# Minibinder design against a Triticum reverse transcriptase zinc-binding domain-containing protein

Target sequence: MIRKHWSLLTEHQDCDICPASESASHIVLRCFPASVIWATFHMNDLASSSTDIVHFMHRAQQAWINSRGVHILFAAAAVTLWHARNDRIFNNKRWPPSYLRREVHDEVSQARQKASTMKHRRQEQESARREKLRQAFLKKRLDKLMAEKQASSASDDQPNS

Starting binder: MDDDDDDDRRRRRDGSSRAARRLMRPFEKILEALLKILFELDEDDDDDDDDDAFNAAYYIFVIFIIIAMEIPR

Co-folded model of the target and the binder:
Amino acid sequence: MIRKHWSLLTEHQDCDICPASESASHIVLRCFPASVIWATFHMNDLASSSTDIVHFMHRAQQAWINSRGVHILFAAAAVTLWHARNDRIFNNKRWPPSYLRREVHDEVSQARQKASTMKHRRQEQESARREKLRQAFLKKRLDKLMAEKQASSASDDQPNS
Amino acid sequence: MDDDDDDDRRRRRDGSSRAARRLMRPFEKILEALLKILFELDEDDDDDDDDDAFNAAYYIFVIFIIIAMEIPR
Repeated sequence: MIRKHWSLLTEHQDCDICPASESASHIVLRCFPASVIWATFHMNDLASSSTDIVHFMHRAQQAWINSRGVHILFAAAAVTLWHARNDRIFNNKRWPPSYLRREVHDEVSQARQKASTMKHRRQEQESARREKLRQAFLKKRLDKLMAEKQASSASDDQPNS
Repeated sequence: MDDDDDDDRRRRRDGSSRAARRLMRPFEKILEALLKILFELDEDDDDDDDDDAFNAAYYIFVIFIIIAMEIPR
């Protein structure tokens, strides 16, 4: 019973595309959809020569000046490949290569644009808050100056100056 | 080798597919949230401690996507 239960827990489904076990490394590094994405980014040799996902990311991080950019690309690619796999299995929908490439680019572009918009909006809100504080300070200074000018006009009745 | 087993297997597969899809939805939301965090940390890289935060979020993302991909159908 325990061995049978353990066997059920460790049994891999075959990949729905090729004669291989479906594993995370297969989905992200080995299968045809993965090869389409990594070839697009000139990383297919790196992906095909890596033993697993962790090994691939370590090597990619070492090979690129912008390690955050590579991590972002991997995150977008992995989610895209996972969604494409789920569409094939649960929705009987196959993503052609051009659609795969576009979805990875769109994922990165939309996320960067959204993050940039949120950062810009935060900066605008802080700048507007600083401007309001600056104008409130200037108004108080102006009101004080106007009050001093009126007091000075009243002092003109006292010609000690 | 009953033909009733084949019909029952078909019903079980449909129910299993729906159950697997329901299990996938939390992972989809977690992964989407982690992506947003990663991109926000990437945009916020004036210097400093954000490298540690980005790396932590990235490795958590990698763990979750691997787990999601290993969910049996």

All structures and binding outcomes here are computed predictions, and none has been measured.

## 1. Phe27→Met + Glu43→Phe + Asp51→Tyr

In the starting binder, the first parent, Phe27 rests on target Trp82, Glu43 lies against target Ala115 and Ser116, and Asp51 forms a salt bridge with target Arg68. With these swaps, predicted binding deteriorates sharply versus the parent. The variant has no reliable pose, so the cause cannot be traced to one swap.

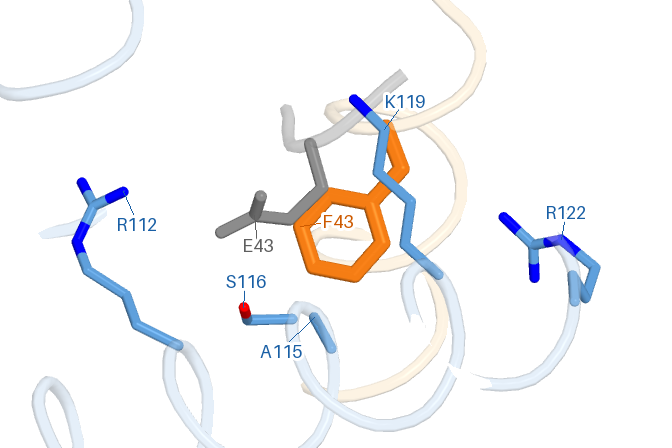
Binder Glu43→Phe near target Ala115, Ser116 and Lys119, overlaid on the parent's pose, with the old side chain gray, the new one orange and target residues blue. Each close-up shows one of several predicted models, with close polar atoms joined by dashes; a bond that most other predictions lack is treated as absent in the text.

## 2. Lys36→His + Glu40→Tyr + Tyr58→Phe

On binder helix 1, Lys36 sits near the like-charged target Lys114, and Glu40 grazes target Ala115 and Met118. Tyr58, on helix 2, meets target Met57, His71 and Phe74. Under these swaps, predicted affinity goes up. His36 settles against target Ala111 and Lys114, Tyr40 reaches target Lys119, and Phe58 keeps the tyrosine's partners. Relief of charge repulsion and added ring packing may both contribute. This variant becomes the parent.

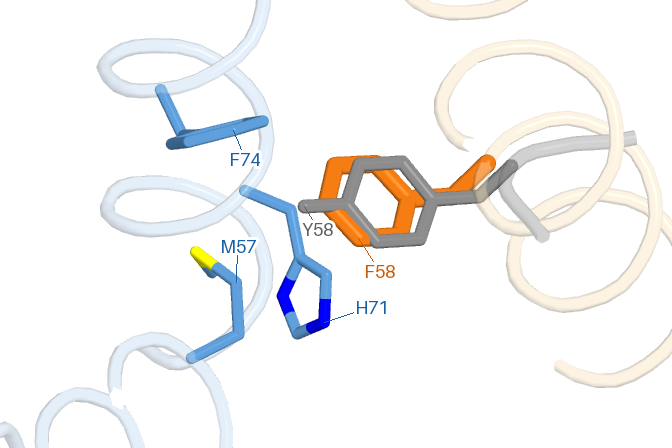
Binder Tyr58→Phe with target Met57, His71 and Phe74.

## 3. Leu38→His + Asp44→Glu + Asp50→Lys

Binder Leu38 brushes target Ile72 and Ala75, loop residue Asp44 skims target Arg68 and Lys119, and Asp50 hydrogen-bonds through its backbone to Arg68. The computed binding verdict is much worse, with no dependable pose. A lysine beside the target's arginine could be repelled, and histidine may suit the nonpolar patch poorly.

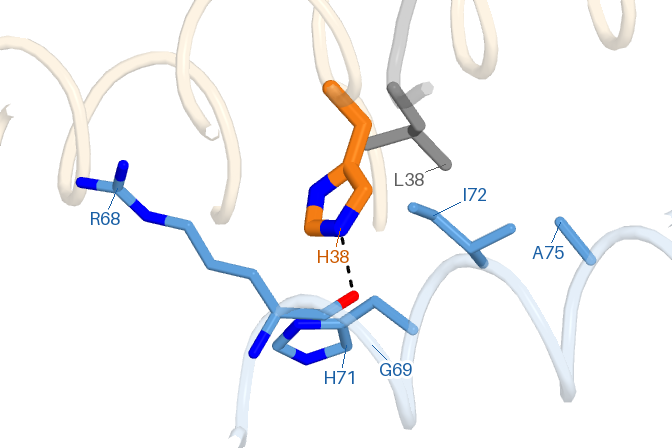
Binder Leu38→His near target His71, Ile72 and Ala75.

## 4. Met24→Arg + Asp50→Asn

Binder Met24 lies on target Trp82 and Phe90, while Asp50 has its backbone bond to target Arg68. When you put these swaps into the binder, predicted affinity roughly holds. Arg24 keeps both rings and adds target Asn86, probably because its long stem can stand in for methionine. Asn50 adds a side-chain hydrogen bond to Arg68, but binder Glu28 loses one to target His83. The parent stays.

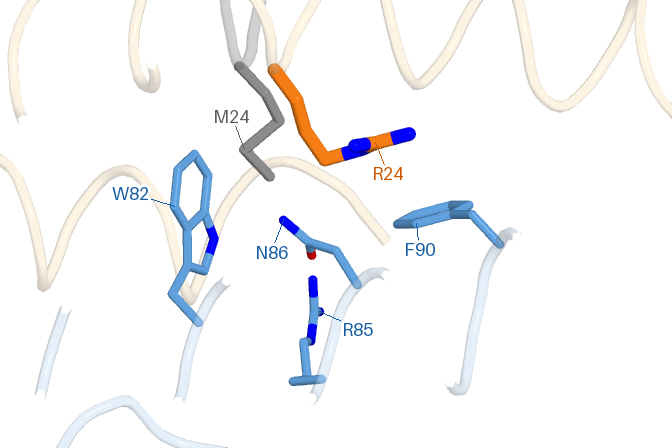
Binder Met24→Arg with target Trp82, Asn86 and Phe90.

## 5. Ala20→Phe + Leu35→Tyr + Glu70→Val

Binder Ala20 touches target Phe90, Leu35 meets target Ala75 and Glu107, and Glu70 hydrogen-bonds to the backbone of target Ala24. Modelled binding deteriorates greatly versus the parent. Tyr35 gains neighbors and a hydrogen bond to Glu107, but Phe20 finds no stable partner, Val70 cannot keep the backbone bond, and binder Met24 leaves target Trp82 and Phe90. These losses seem to outweigh the tyrosine's gains.

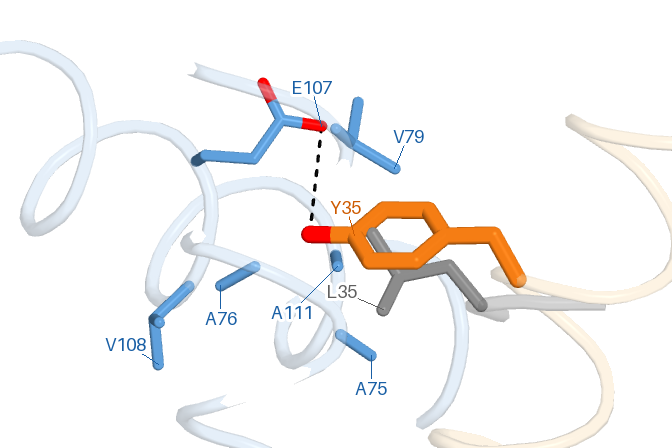
Binder Leu35→Tyr among target Ala75, Ala76, Val79, Glu107 and Ala111.

## 6. Leu35→Asp + Phe39→Leu + Phe58→Tyr

Binder Leu35 contacts target Ala75 and Glu107, Phe39 covers target Ile72, Val108, Ala111 and Arg112, and Phe58 sits against target Met57, His71 and Phe74. Under these swaps, expected affinity goes down steeply, and no trustworthy pose emerges. Asp35 is a plausible cause, since it brings a negative charge to a largely nonpolar site beside a target glutamate.

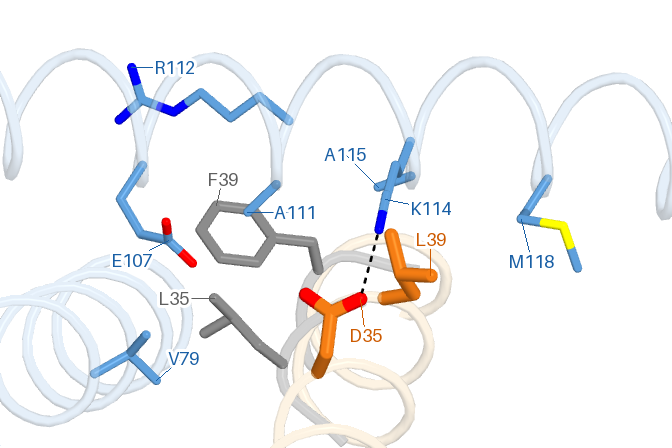
Binder Phe39→Leu and Leu35→Asp near target Val79, Glu107, Ala111 and Arg112.

## 7. Phe39→Ala + Asp50→Asn

Binder Phe39 spans target Ile72, Val108, Ala111 and Arg112, and the backbone of Asp50 bonds to target Arg68. The predicted verdict on binding is an improvement. Ala39 touches only Ala111, and Asn50 bonds to Arg68 through its side chain. Binder Leu35 trades target Glu107 for Ala76, and Tyr40 gains a hydrogen bond to target Arg122. The ring at 39 is evidently dispensable, and removing it may let helix 1 seat better. Both swaps enter the parent.

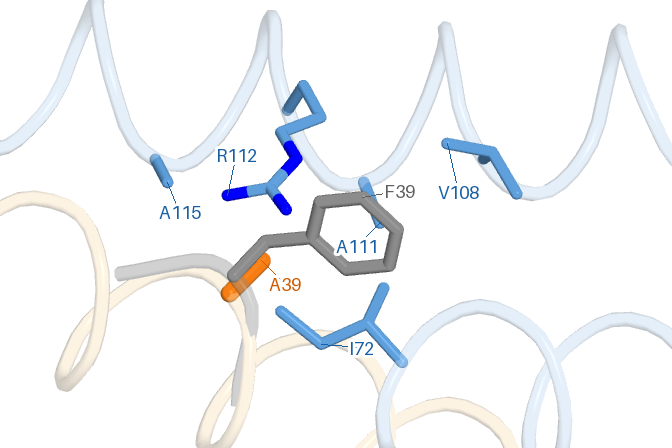
Binder Phe39→Ala with target Ile72, Val108, Ala111 and Arg112.

## 8. Glu32→Ile + Asp45→Glu + Ile65→Leu + Met69→Phe

Binder Glu32 lies near the like-charged target Glu107, and Asp45 has no lasting contact. On helix 2, Ile65 meets target Ala78 and Trp82, and Met69 meets target Ala24, Ile27, Val28 and Trp82. When you make these swaps, computed affinity rises. Phe69 gives up Val28 but extends to target Glu22, Ser23 and Arg85. Leu65 lies on target Phe74 and Ala78, Ile32 grazes target Val79 and His83, and Glu45 stays free. Broader packing and the loss of an acid–acid repulsion are likely reasons. All four carry forward.

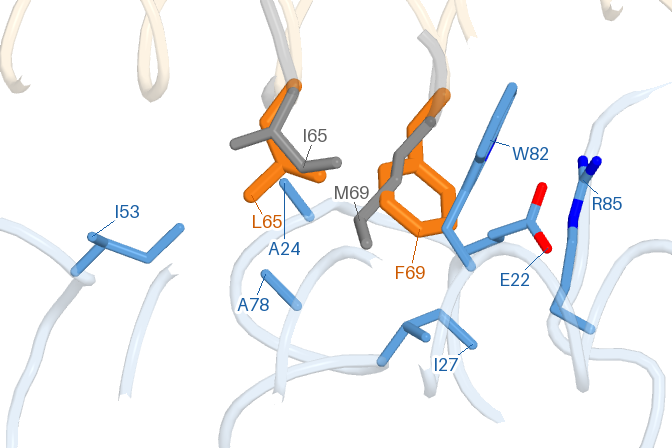
Binder Met69→Phe and Ile65→Leu near target Ala24, Ile27, Ala78 and Trp82.

## 9. Arg21→Ile + Tyr40→Phe + Leu41→Val + Ile66→Leu

Binder Arg21 touches target Phe90 and bonds to its backbone. Tyr40 lies on target Ala115 and Met118 and bonds to Arg122, Leu41's backbone bonds to target Arg68, and Ile66 skims target Ala24. Predicted binding holds about steady versus the parent, which is retained. Those hydrogen bonds disappear, but Ile21 and Phe40 keep their packing and Leu66 stays marginal. A new salt bridge from binder Asp42 to Arg68 may compensate.

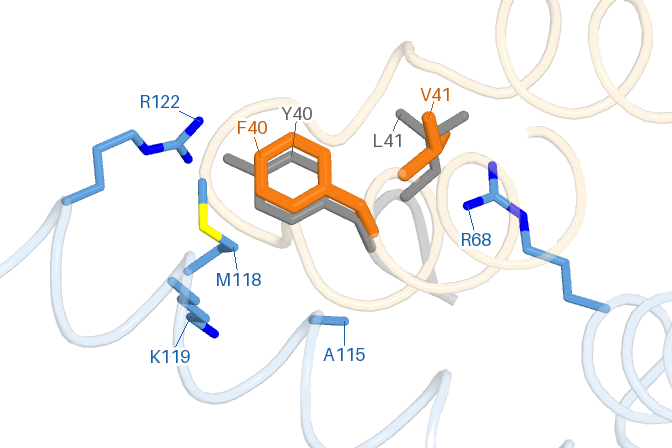
Binder Tyr40→Phe and Leu41→Val near target Arg68, Ala115, Met118 and Arg122.

## 10. Tyr40→Phe + Phe58→His + Pro72→Asn

Binder Tyr40 contacts target Ala115, Met118 and Arg122, Phe58 contacts target Met57, His71 and Phe74, and Pro72 brushes target Gln13. Under these swaps, modelled affinity goes down. Phe40 keeps only Met118, His58 loses Phe74, and Asn72 makes only glancing contacts. Binder Arg73 also loses its bonds to target Asp14 and Glu22. Since Phe40 was tolerated in trial 9, suspicion falls on the smaller, more polar ring at 58 or the disturbed tail.

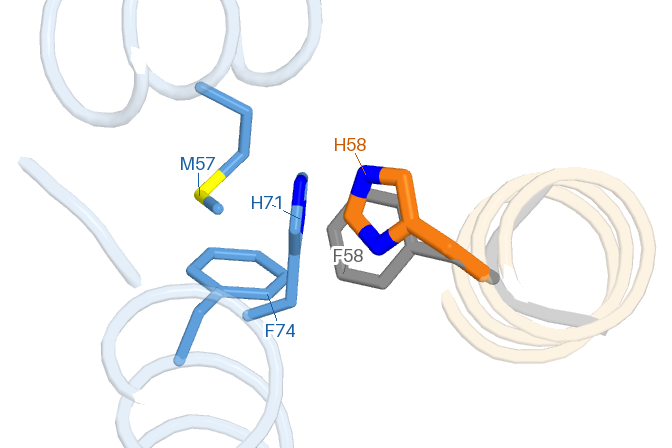
Binder Phe58→His with target Met57, His71 and Phe74.

## 11. Asp51→Leu + Phe58→Ile + Phe61→Ser + Ile66→Leu

Along binder helix 2, Asp51 pairs with target Arg68, and Phe58 meets target Met57, His71 and Phe74. Phe61 covers target Phe74, Ala75, Ala78 and Val79, while Ile66 grazes target Ala24. The predicted binding verdict is far worse, and the placement is uncertain. Removing two rings and a salt bridge together may leave too little to hold this helix.

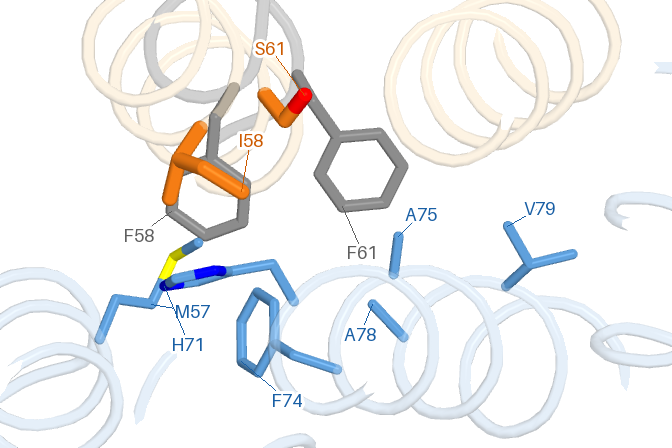
Binder Phe58→Ile and Phe61→Ser near target Met57, Phe74, Ala75 and Val79.

## 12. Met24→Leu + Glu45→Asp + Tyr59→Arg

Binder Met24 rests on target Trp82 and Phe90, whereas Glu45 and Tyr59 have no persistent partners. When you introduce these swaps, expected affinity stays about level. Leu24 keeps both rings and adds target Asn86, Asp45 just reaches target Arg68, and Arg59 remains unengaged. One nonpolar side chain seems to do the other's job at 24. The parent is unchanged.

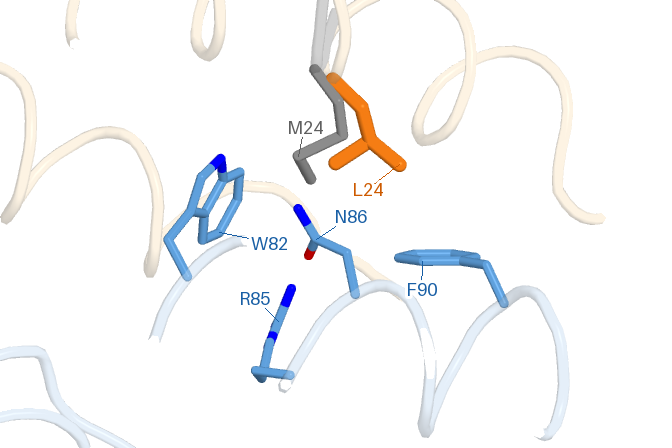
Binder Met24→Leu with target Trp82, Asn86 and Phe90.

## 13. Met24→Arg + Pro26→Arg + Asp44→Asn

Binder Met24 lies on target Trp82 and Phe90, Pro26 makes no steady contact, and Asp44 forms a salt bridge with target Arg122. Computed binding improves over the parent. Arg24 keeps both rings, and Arg26 stays off the target. Asn44 hydrogen-bonds to Arg122, while binder Asp47 takes over the salt bridge. Trial 4 showed no gain with Arg24, so the benefit may come from the rearranged loop or from removing a helix-breaking proline. This becomes the parent.

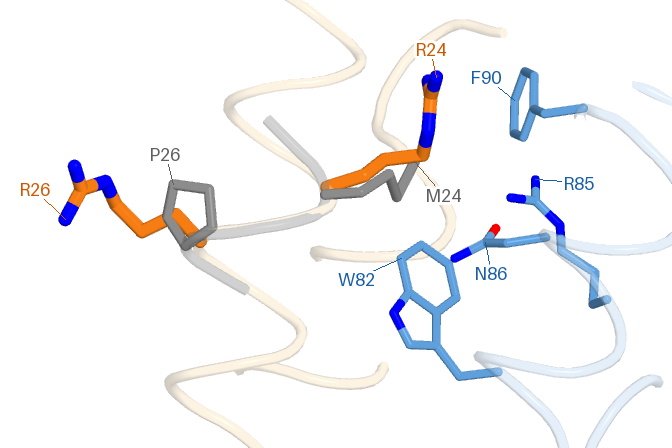
Binder Met24→Arg and Pro26→Arg, with target Trp82 and Phe90.

## 14. Arg24→Glu + Tyr40→His + Phe54→His

Binder Arg24 touches target Trp82 and Phe90, Tyr40 touches target Met118, and Phe54 lies against target Arg68, His71 and Ile72. Under these swaps, predicted affinity goes down. Glu24 gains a salt bridge to target Arg85 and His54 a hydrogen bond to His71, but His54 loses Ile72 and His40 leaves Met118. Binder Asp47 and Asn50 also release target Arg122 and Arg68. The new polar bonds apparently do not repay these losses.

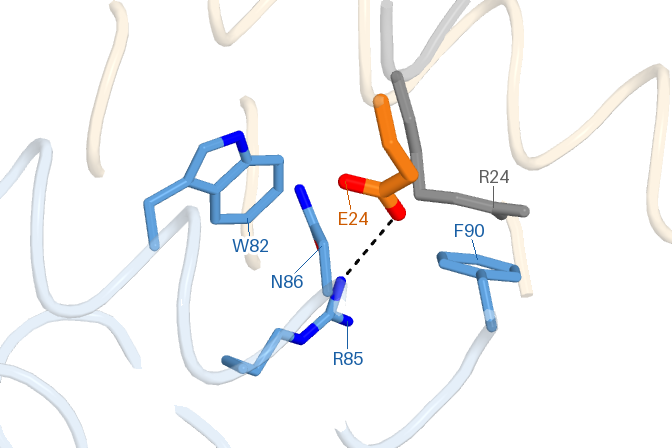
Binder Arg24→Glu with target Trp82, Arg85, Asn86 and Phe90.

## 15. Glu28→Asp + Leu38→Lys + Phe58→Ile + Phe69→Arg

Binder Glu28 leans on target Trp82, and Leu38 brushes target Ile72 and Ala75. Phe58 meets target Met57, His71 and Phe74, and Phe69 meets target Glu22, Ala24, Ile27 and Trp82. The modelled verdict is much worse binding, without a credible pose. Positive charges at two mostly nonpolar sites, together with the loss of the ring at 58, could explain it.

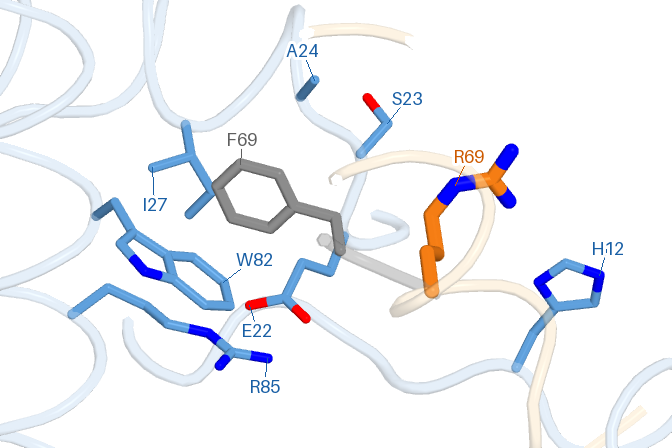
Binder Phe69→Arg near target Glu22, Ala24, Ile27 and Trp82, overlaid on the parent's pose.

## 16. Phe61→Ser + Ile66→Val

Binder Phe61 covers target Ala75, Ala78 and Val79, and Ile66 skims target Ala24. When you put in these smaller residues, predicted affinity roughly holds. Ser61 only grazes Ala75, and Val66 stays marginal. Binder Leu31 picks up Val79, and Leu35 picks up target Ile72 and Glu107, perhaps making up for the ring. Ser61 alone is thus unlikely to explain trial 11. The parent stays.

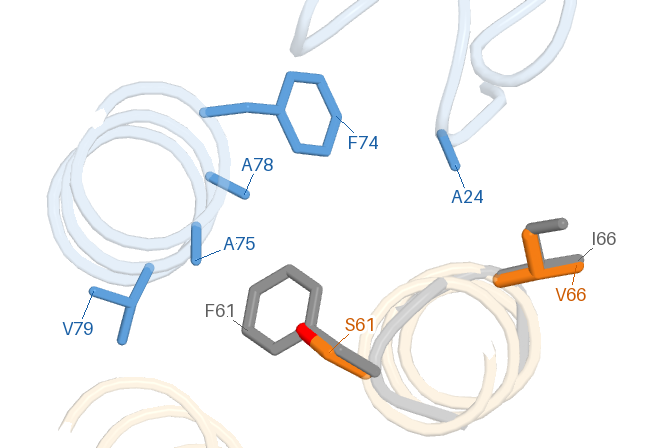
Binder Phe61→Ser and Ile66→Val near target Ala24, Ala75, Ala78 and Val79.

## 17. Glu28→Leu + Glu45→Ala + Asp51→Ser + Phe61→Tyr

Binder Glu28 contacts target Trp82, Glu45 brushes target Arg68, Asp51 pairs with that arginine, and Phe61 covers target Ala75, Ala78 and Val79. Expected binding holds about steady versus the parent. Leu28 adds target His83, and Tyr61 hydrogen-bonds to the backbone at Ala75 and Val79, while Ala45 and Ser51 hardly reach Arg68. The salt bridge appears expendable here, perhaps offset by the new contacts. None of the swaps is kept.

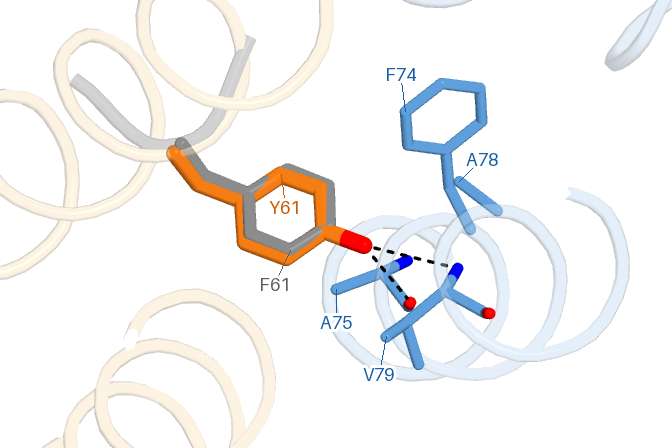
Binder Phe61→Tyr with target Phe74, Ala75, Ala78 and Val79.

## 18. Glu28→Lys + Asp47→Ser + Phe58→Ile + Phe61→Arg

Binder Glu28 touches target Trp82, and Asp47 pairs with target Arg122. Phe58 meets target Met57, His71 and Phe74, and Phe61 meets target Ala75, Ala78 and Val79. Under these swaps, computed affinity goes down sharply. Lys28 adds His83, but Ser47 loses the salt bridge, Ile58 loses Phe74, and Arg61 brings a charge against Phe74 and Ala75. Every variant with Ile58 fares far worse, suggesting that the site prefers a ring, although that swap is never made alone.

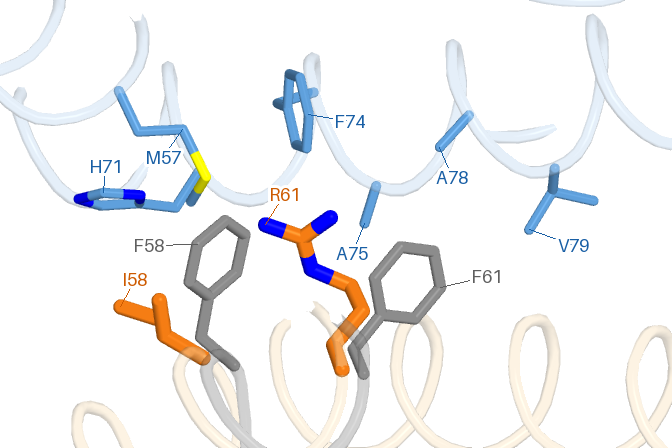
Binder Phe61→Arg and Phe58→Ile near target Met57, His71, Phe74 and Ala75.

## 19. Arg24→Val + Glu28→Val + Glu43→Trp + Asn50→Glu

Binder Arg24 and Glu28 both lie on target Trp82, with Arg24 also on Phe90. Glu43 meets target Ala115 and Ser116 and bonds through its backbone to Lys119, and Asn50 bonds to target Arg68. The predicted verdict is worse binding. Val24 keeps both rings, but Val28 nearly loses Trp82, Trp43 loses Ala115 and the backbone bond, and Glu50 only grazes Arg68. Binder Asn44 and Asp47 also release target Arg122, so a loosened loop region may be responsible.

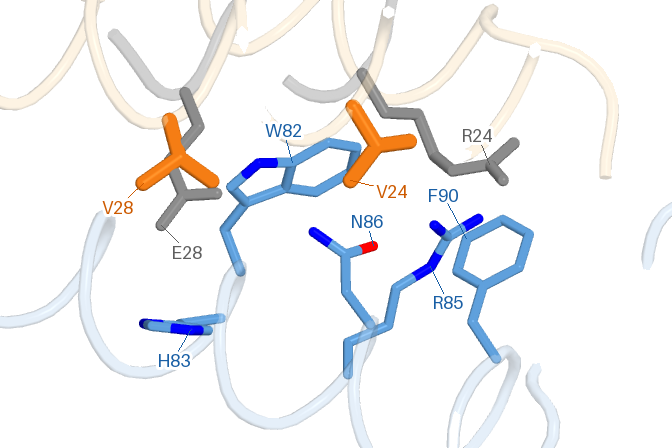
Binder Arg24→Val and Glu28→Val with target Trp82, Asn86 and Phe90.

## The best design

The trial 13 variant, which combines the swaps of trials 2, 7, 8 and 13, is the best overall. It has a confidently modelled interface and is predicted to bind far better than the starting binder.

Final binder: MDDDDDDDRRRRRDGSSRAARRLRRRFEKILIALLHILAYLDENEDDDDNDDAFNAAFYIFVIFLIIAFEIPR

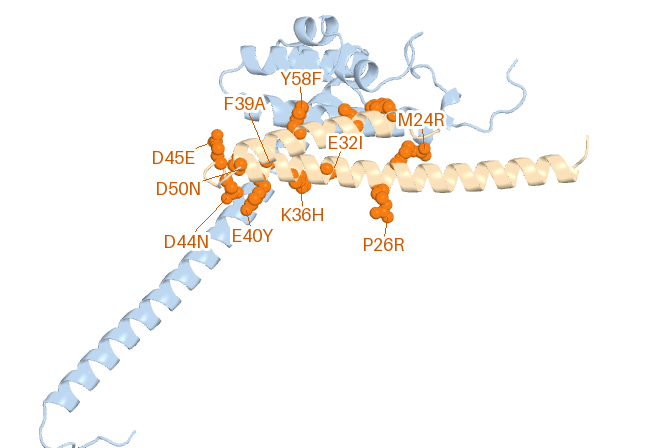
The final complex, with the target pale blue, the binder pale orange and side chains that differ from the start as orange spheres.

## What this target wants

Because the swaps come in groups, each preference is an inference. The predictions favor a nonpolar core on binder helix 2: Phe54 against target Ile72, Phe58 against Met57 and Phe74, and Leu65 and Phe69 around Ala24, Ala78 and Trp82. Position 61 is more forgiving, accepting serine or tyrosine.

On binder helix 1, they favor methionine, leucine or arginine at 24 over target Trp82 and Phe90, leucine at 35, a small residue at 39, and tyrosine or phenylalanine at 40. Neutral residues at 32 and 36 avoid like charges near target Glu107 and Lys114. At the edges, binder Asn44, Asp47 and Asn50 suit target Arg122 and Arg68, while binder Arg73 pairs with target Glu22.

The predictions argue against histidine at binder 54 or 58, isoleucine at 58, charges at 35, 38, 61 or 69, and large aromatics at 43. They also disfavor trading nonpolar packing for an extra hydrogen bond or salt bridge when established contacts are lost along the way.